The target, a DUF4376 domain-containing protein, had the sequence: MAYELHIERRSHELTIAEWQTAVIQLDGVRLANNDSSAVNPSTGEVISMANRDGVAEILLESGEWATCFHFVRGQISFRATATISMASDPAHIAAAKLATALGAEIVGDEGETYDWQVG

The starting binder, a nanobody of 122 residues, had the sequence: QVQLVESGGGLVQAGGSLRLSCAASGRTDSIYIMGWFRQAPGKERDIVAAINEKKKKIYYADSVKGRFTISRDNAKNTVYLQMNSLKPEDTAVYYCNAHDPSPPGVLEGSSWGQGTQVTVSS

Modelled complex:
Amino acid sequence: MAYELHIERRSHELTIAEWQTAVIQLDGVRLANNDSSAVNPSTGEVISMANRDGVAEILLESGEWATCFHFVRGQISFRATATISMASDPAHIAAAKLATALGAEIVGDEGETYDWQVG
Amino acid sequence: QVQLVESGGGLVQAGGSLRLSCAASGRTDSIYIMGWFRQAPGKERDIVAAINEKKKKIYYADSVKGRFTISRDNAKNTVYLQMNSLKPEDTAVYYCNAHDPSPPGVLEGSSWGQGTQVTVSS
Repeated sequence: MAYELHIERRSHELTIAEWQTAVIQLDGVRLANNDSSAVNPSTGEVISMANRDGVAEILLESGEWATCFHFVRGQISFRATATISMASDPAHIAAAKLATALGAEIVGDEGETYDWQVG
Repeated sequence: QVQLVESGGGLVQAGGSLRLSCAASGRTDSIYIMGWFRQAPGKERDIVAAINEKKKKIYYADSVKGRFTISRDNAKNTVYLQMNSLKPEDTAVYYCNAHDPSPPGVLEGSSWGQGTQVTVSS
């Protein structure tokens, strides 16, 4: 079962402008603007995704960019992959940097907090 | 806090040009990134362009690349947005923004200007 993590600020909600600014100042993370879409791997068809505002991609070790972060109701959601707790995981690295830049915490679905270090 | 004042908006024909200015005053010594956002009716503010002085990097949204140019005059703490080849979809209120993402704390409060209307007629 996929598990989600959140970047959130307990004192007040994140704004989309704060989110976008944090993303553009980091390496290895980028905003998914006008071509925020999914490609069907079986057919090659491009599927347009609704509500692309506030979506960010991370650079994988393969050199490919993958959708990772979604801005939703004043916080950021991202999927906890099997390797998410490893400091070498690209999503882990990006989330730690983003949470630090936003003065935010990384929180699991059950309210557990994660103290990932910016390396 | 930082005060931001935008100017240069107006009505222009499609294909035309405008130059927006944003003058920063007040506590400007910590400003690290300045940029332009725009808000069309019924939409959230969305980033257009930003300049990061410490990293010497400039960001442009895909929809404006090649048409818009952001620049900054550090002596005047003023950022400019040169908008060329304007299209009706560029119609929006344009807001200037300044940020200081300080490591031990919350991003120093986003400072916003009052906005300047840009209307591009077909």

The site centred on a target helix carrying Ile16, Ala17, Gln20, Thr21, Ile24 and Gln25. It extended through Leu26 and Asp27 to Leu31, Asn33 and Asn34, and across to a second helix around Ala101. In the starting model, the binder's framework residues Phe37, Glu44, Asp46, Ile47 and Trp112 lay along the central helix, while Ile33 in CDR1 and Tyr59 in CDR2 met target Ile24. Numbering is sequential along each chain and follows no antibody scheme.

All structures and outcomes here reflect a computed view of the interface rather than laboratory measurements. Each step edited the best design so far, called the reference, and was compared with it.

With K55L and G105N included in the first step, the binder was predicted to outbind the starting reference by a wide margin. In CDR2, Lys55 had only grazed target Gln25, whereas Leu55 rested against target Leu26 and Asp27, plausibly a better use of a partly hydrophobic surface. Position 105 in CDR3 remained marginal. Elsewhere, binder Asn52 gained a hydrogen bond to the backbone of target Ile24, and binder Val106 met target Ala22 and formed a backbone hydrogen bond with target Ala101. Neither edit could be credited alone, and both were carried forward.

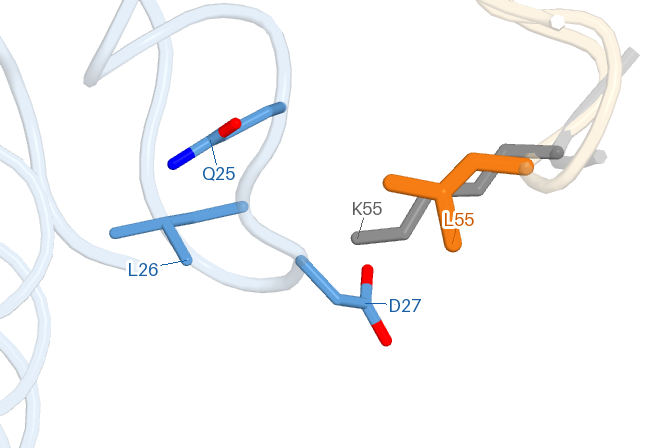
K55L near target Gln25, Leu26 and Asp27, with the old binder laid onto the new pose, the old side chain gray, the new one orange and target residues blue. Dashes in these pictures mark polar contacts in a single prediction; the text goes by what most predictions agree on, which may be fewer bonds.

Binding was next examined for the N52Y and N105A variant, and the prediction was a large loss relative to the reference. No reliable pose emerged, so new contacts could not be assessed. A bulky tyrosine may have disrupted the bond from Asn52 to the target backbone, although the two edits were not separated.

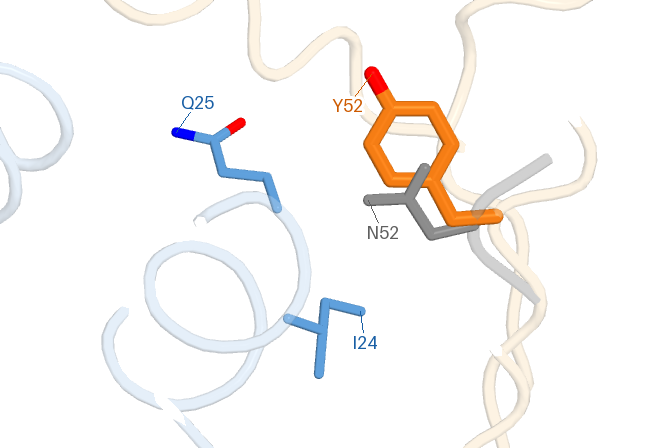
N52Y near target Ile24 and Gln25, with the variant laid onto the earlier design's pose.

The third step evaluated P101S, which gave a tighter predicted binder than the reference. Pro101 in CDR3 had brushed target Gln25, and the serine made no lasting contact, but binder Tyr32 gained a hydrogen bond to that glutamine. Releasing the proline's backbone constraint may have helped indirectly. The edit was kept.

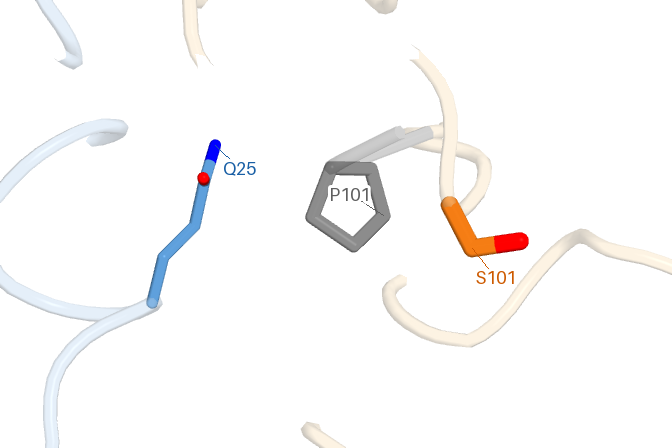
P101S beside target Gln25.

The edit N52S seemed to hurt predicted binding severely. Serine can form hydrogen bonds, but it is shorter than asparagine and apparently could not reach the backbone of target Ile24. Nearby, binder Leu55 shifted from target Leu26 to Gln25. The reference retained Asn52.

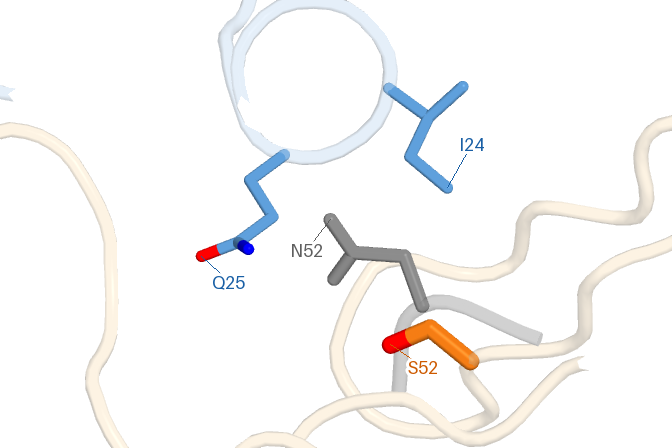
N52S beside target Ile24 and Gln25.

Carrying Y59M and L107I, the binder was expected to fall far short of the reference. Met59 in CDR2 still lay against target Leu31, and Ile107 in CDR3 against target Glu18, as their predecessors had. These contacts did not explain the loss, and both edits were dropped.

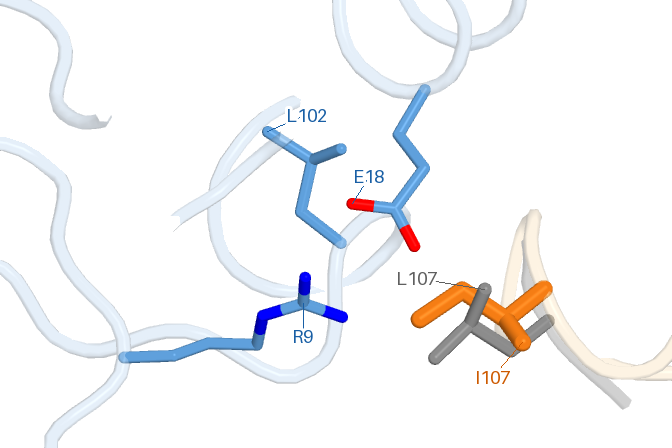
L107I among target Arg9, Glu18 and Leu102.

When the L55E variant was examined, the computed result was a large loss against the reference. Packing against target Leu26 and Asp27 disappeared, and the new carboxylate sat close to that of Asp27. Repulsion between like charges probably compounded the removal of a hydrophobic contact, and the edit was discarded.

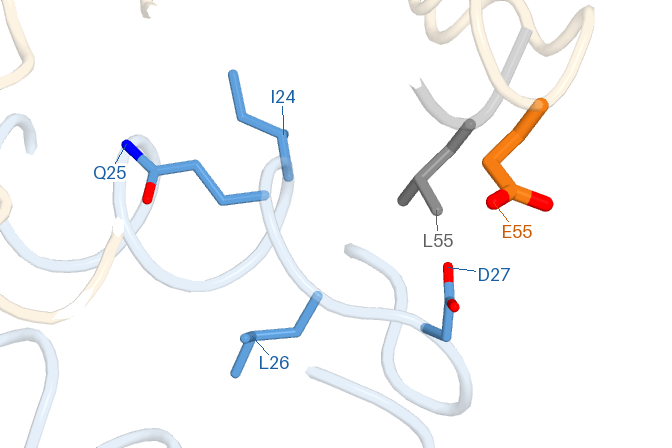
L55E alongside target Ile24, Gln25, Leu26 and Asp27.

The seventh step concerned N105V, and the resulting binder was modelled as about as tight as the reference. Where asparagine had skimmed the end of the second target helix, valine nestled against target Glu18, Thr21 and Ala22, its backbone hydrogen bonding to target Arg9 and Ala101. However, binder Tyr32, Ile33 and Phe37 each lost a contact with the central helix, which may have offset these gains. Asn105 stayed.

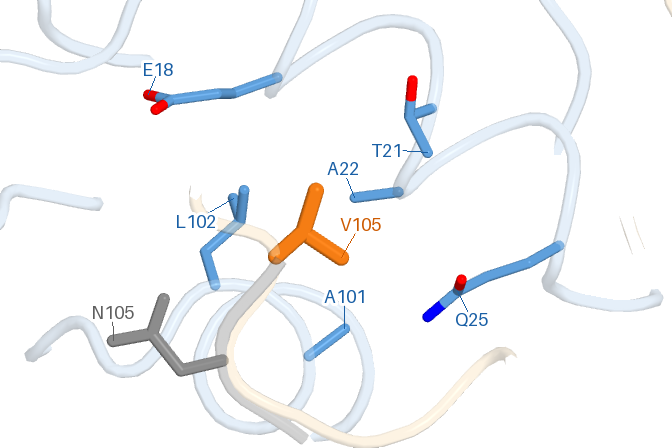
N105V near target Glu18, Thr21, Ala22 and Ala101, with the old binder laid onto the new pose.

In the prediction, V106Y appeared to weaken binding. This CDR3 valine had touched both target helices, at Ala22 and Ala101. Tyrosine contacted only the second, at Thr100 and Ala101, and the backbone hydrogen bond to Ala101 was lost. The ring was probably too large for the space that valine occupied, and it was not adopted.

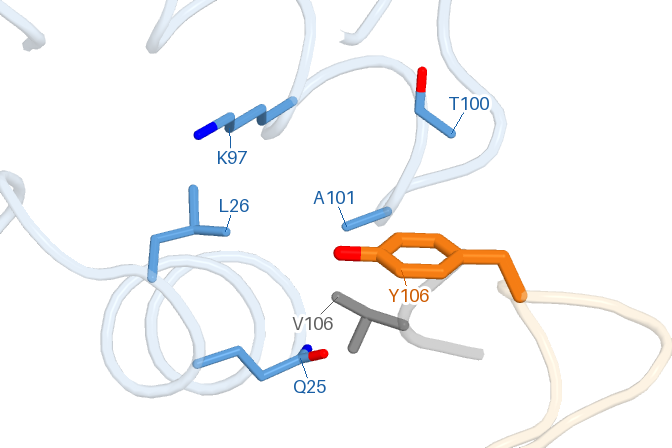
V106Y near target Lys97, Thr100 and Ala101, with the old binder laid onto the new pose.

With Y32E and N52G in place, the binder was predicted to underperform the reference greatly. Both original side chains had formed hydrogen bonds, Tyr32 in CDR1 to target Gln25 and Asn52 to target Ile24. The variant could not be placed on the target with confidence, leaving each edit's share unresolved. Neither was kept.

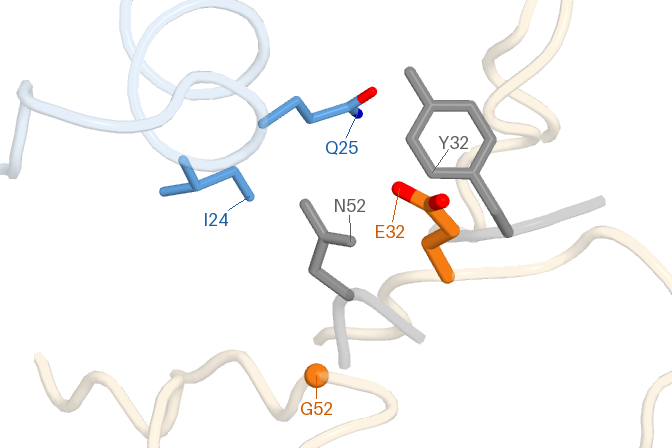
Y32E and N52G with target Ile24 and Gln25.

Binding was then examined for N52A, and the modelled result fell far below the reference. Alanine has no side-chain hydrogen bond donor and made no stable target contact, while binder Ile33 and Ile47 lost their contacts with target Gln25 and Leu31, respectively. Together with the serine result, this suggested that both the reach and the amide of Asn52 mattered. It was again retained.

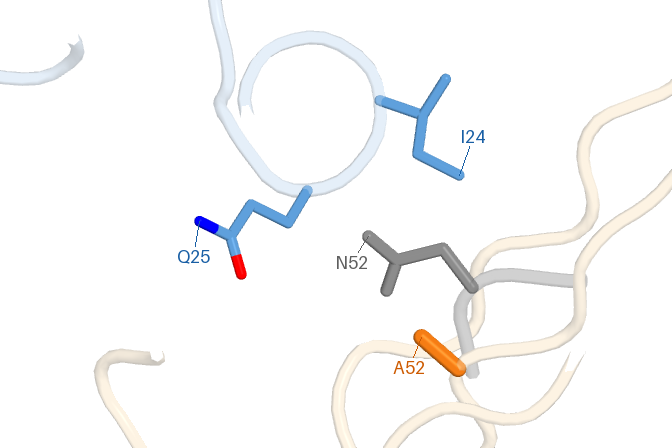
N52A beside target Ile24 and Gln25.

The next edit evaluated was L55Y, which yielded a looser predicted binder than the reference. Tyrosine lay against target Leu26 and Asp27 just as leucine had, so the contacts offered no clear cause. Its shape or polar hydroxyl may have suited the patch less well, and the reference was unchanged.

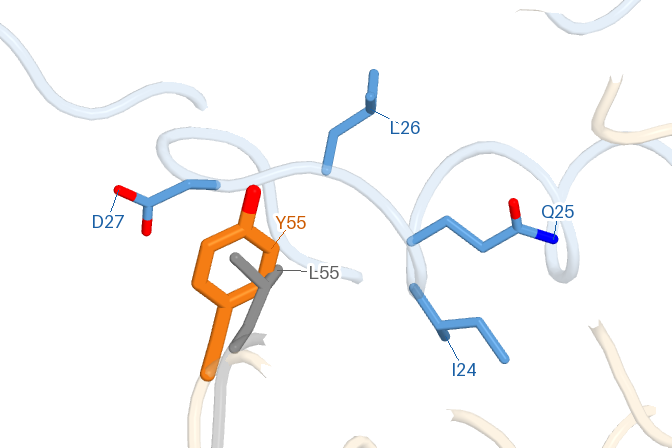
L55Y alongside target Ile24, Gln25, Leu26 and Asp27.

The edit Y32H seemed to matter little for computed binding. Histidine gave up the hydrogen bond to target Gln25 and found no consistent partner, while binder Asn105 settled against target Ala101. The lost bond was presumably either minor or compensated. Tyr32 remained.

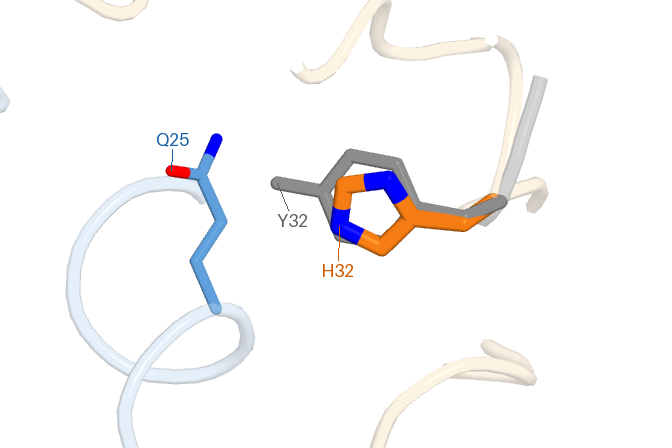
Y32H beside target Gln25.

With P104L and N105D included, the binder was expected to track the reference closely. In CDR3, the packing of Pro104 against target Thr100 became a glancing contact, and Asp105 scarcely reached target Ala101. Binder Asp62 gained a hydrogen bond to target Asn34. This part of the loop appeared tolerant, but neither edit was carried forward.

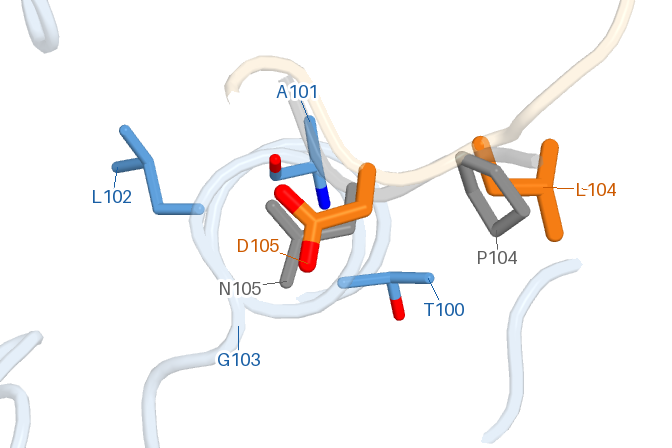
P104L and N105D near target Thr100, Ala101, Leu102 and Gly103.

For the P103Y variant, the predicted result was a gain in binding over the reference. Neither residue at this CDR3 position made sustained contact with the target, and binder Tyr32 and Phe37 lost contacts with target Gln25 and Thr21, respectively. The contacts thus left the gain unexplained, though replacing a proline might have eased the loop's conformation. The edit joined the reference.

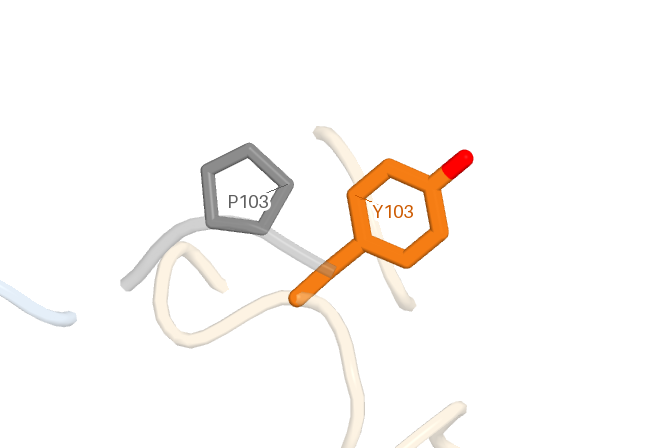
P103Y, with no target residue close enough to be drawn.

The following step evaluated L55F with N97L, producing a tighter predicted binder than the reference. Phe55 preserved the contacts with target Leu26 and Asp27. At the base of CDR3, Asn97 had hardly reached target Thr21, whereas Leu97 packed against it, plausibly covering the threonine's methyl group. Their separate contributions were unknown, and both edits were kept.

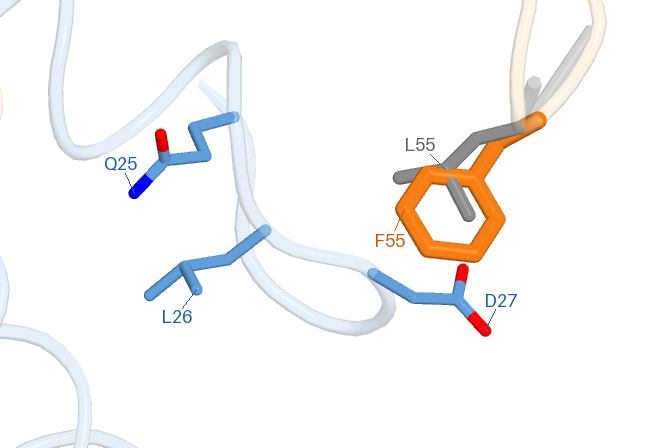
L55F alongside target Gln25, Leu26 and Asp27.

The best design overall differed from the start by K55F, N97L, P101S, P103Y and G105N. It had a confidently modelled interface and was predicted to bind far better than the starting nanobody.

Its sequence was: QVQLVESGGGLVQAGGSLRLSCAASGRTDSIYIMGWFRQAPGKERDIVAAINEKFKKIYYADSVKGRFTISRDNAKNTVYLQMNSLKPEDTAVYYCLAHDSSYPNVLEGSSWGQGTQVTVSS

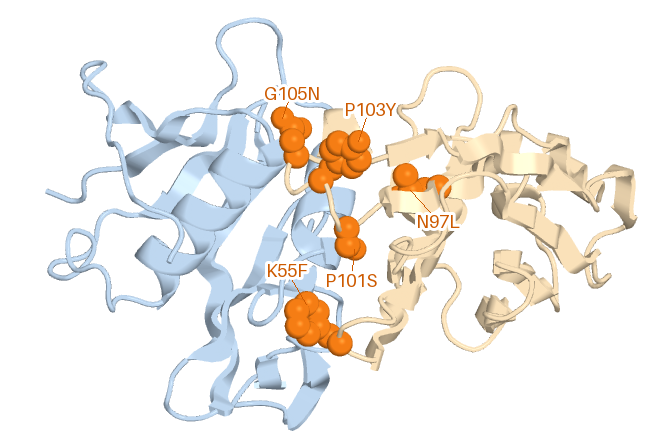
The final complex, with the target pale blue, the binder pale orange and side chains differing from the start as orange spheres.

Taken together, the predictions favored a binder that covered the central target helix with hydrophobic side chains and fastened itself to exposed target backbone. Binder Ile33, Phe37, Ile47, Leu97 and Trp112 supplied much of that cover, and Asp46 hydrogen bonded to target Gln20, although none was tested alone. The clearest preference was for asparagine at binder position 52, bonded to the backbone of target Ile24. Position 55 favored a nonpolar residue against target Leu26, either leucine or, in company with Leu97, phenylalanine. Position 106 favored compact valine, which bridged the two helices and bonded through its backbone to target Ala101. Replacing the binder's prolines at 101 and 103 helped without any steady contact from the new residues, while position 105 tolerated valine and, alongside Leu104, aspartate.

The predictions disfavored shortening binder Asn52, placing an acid at position 55 beside target Asp27, introducing tyrosine at 55 or 106, and combining Y59M with L107I. Extra contacts at one position brought no predicted advantage when others were lost across the interface.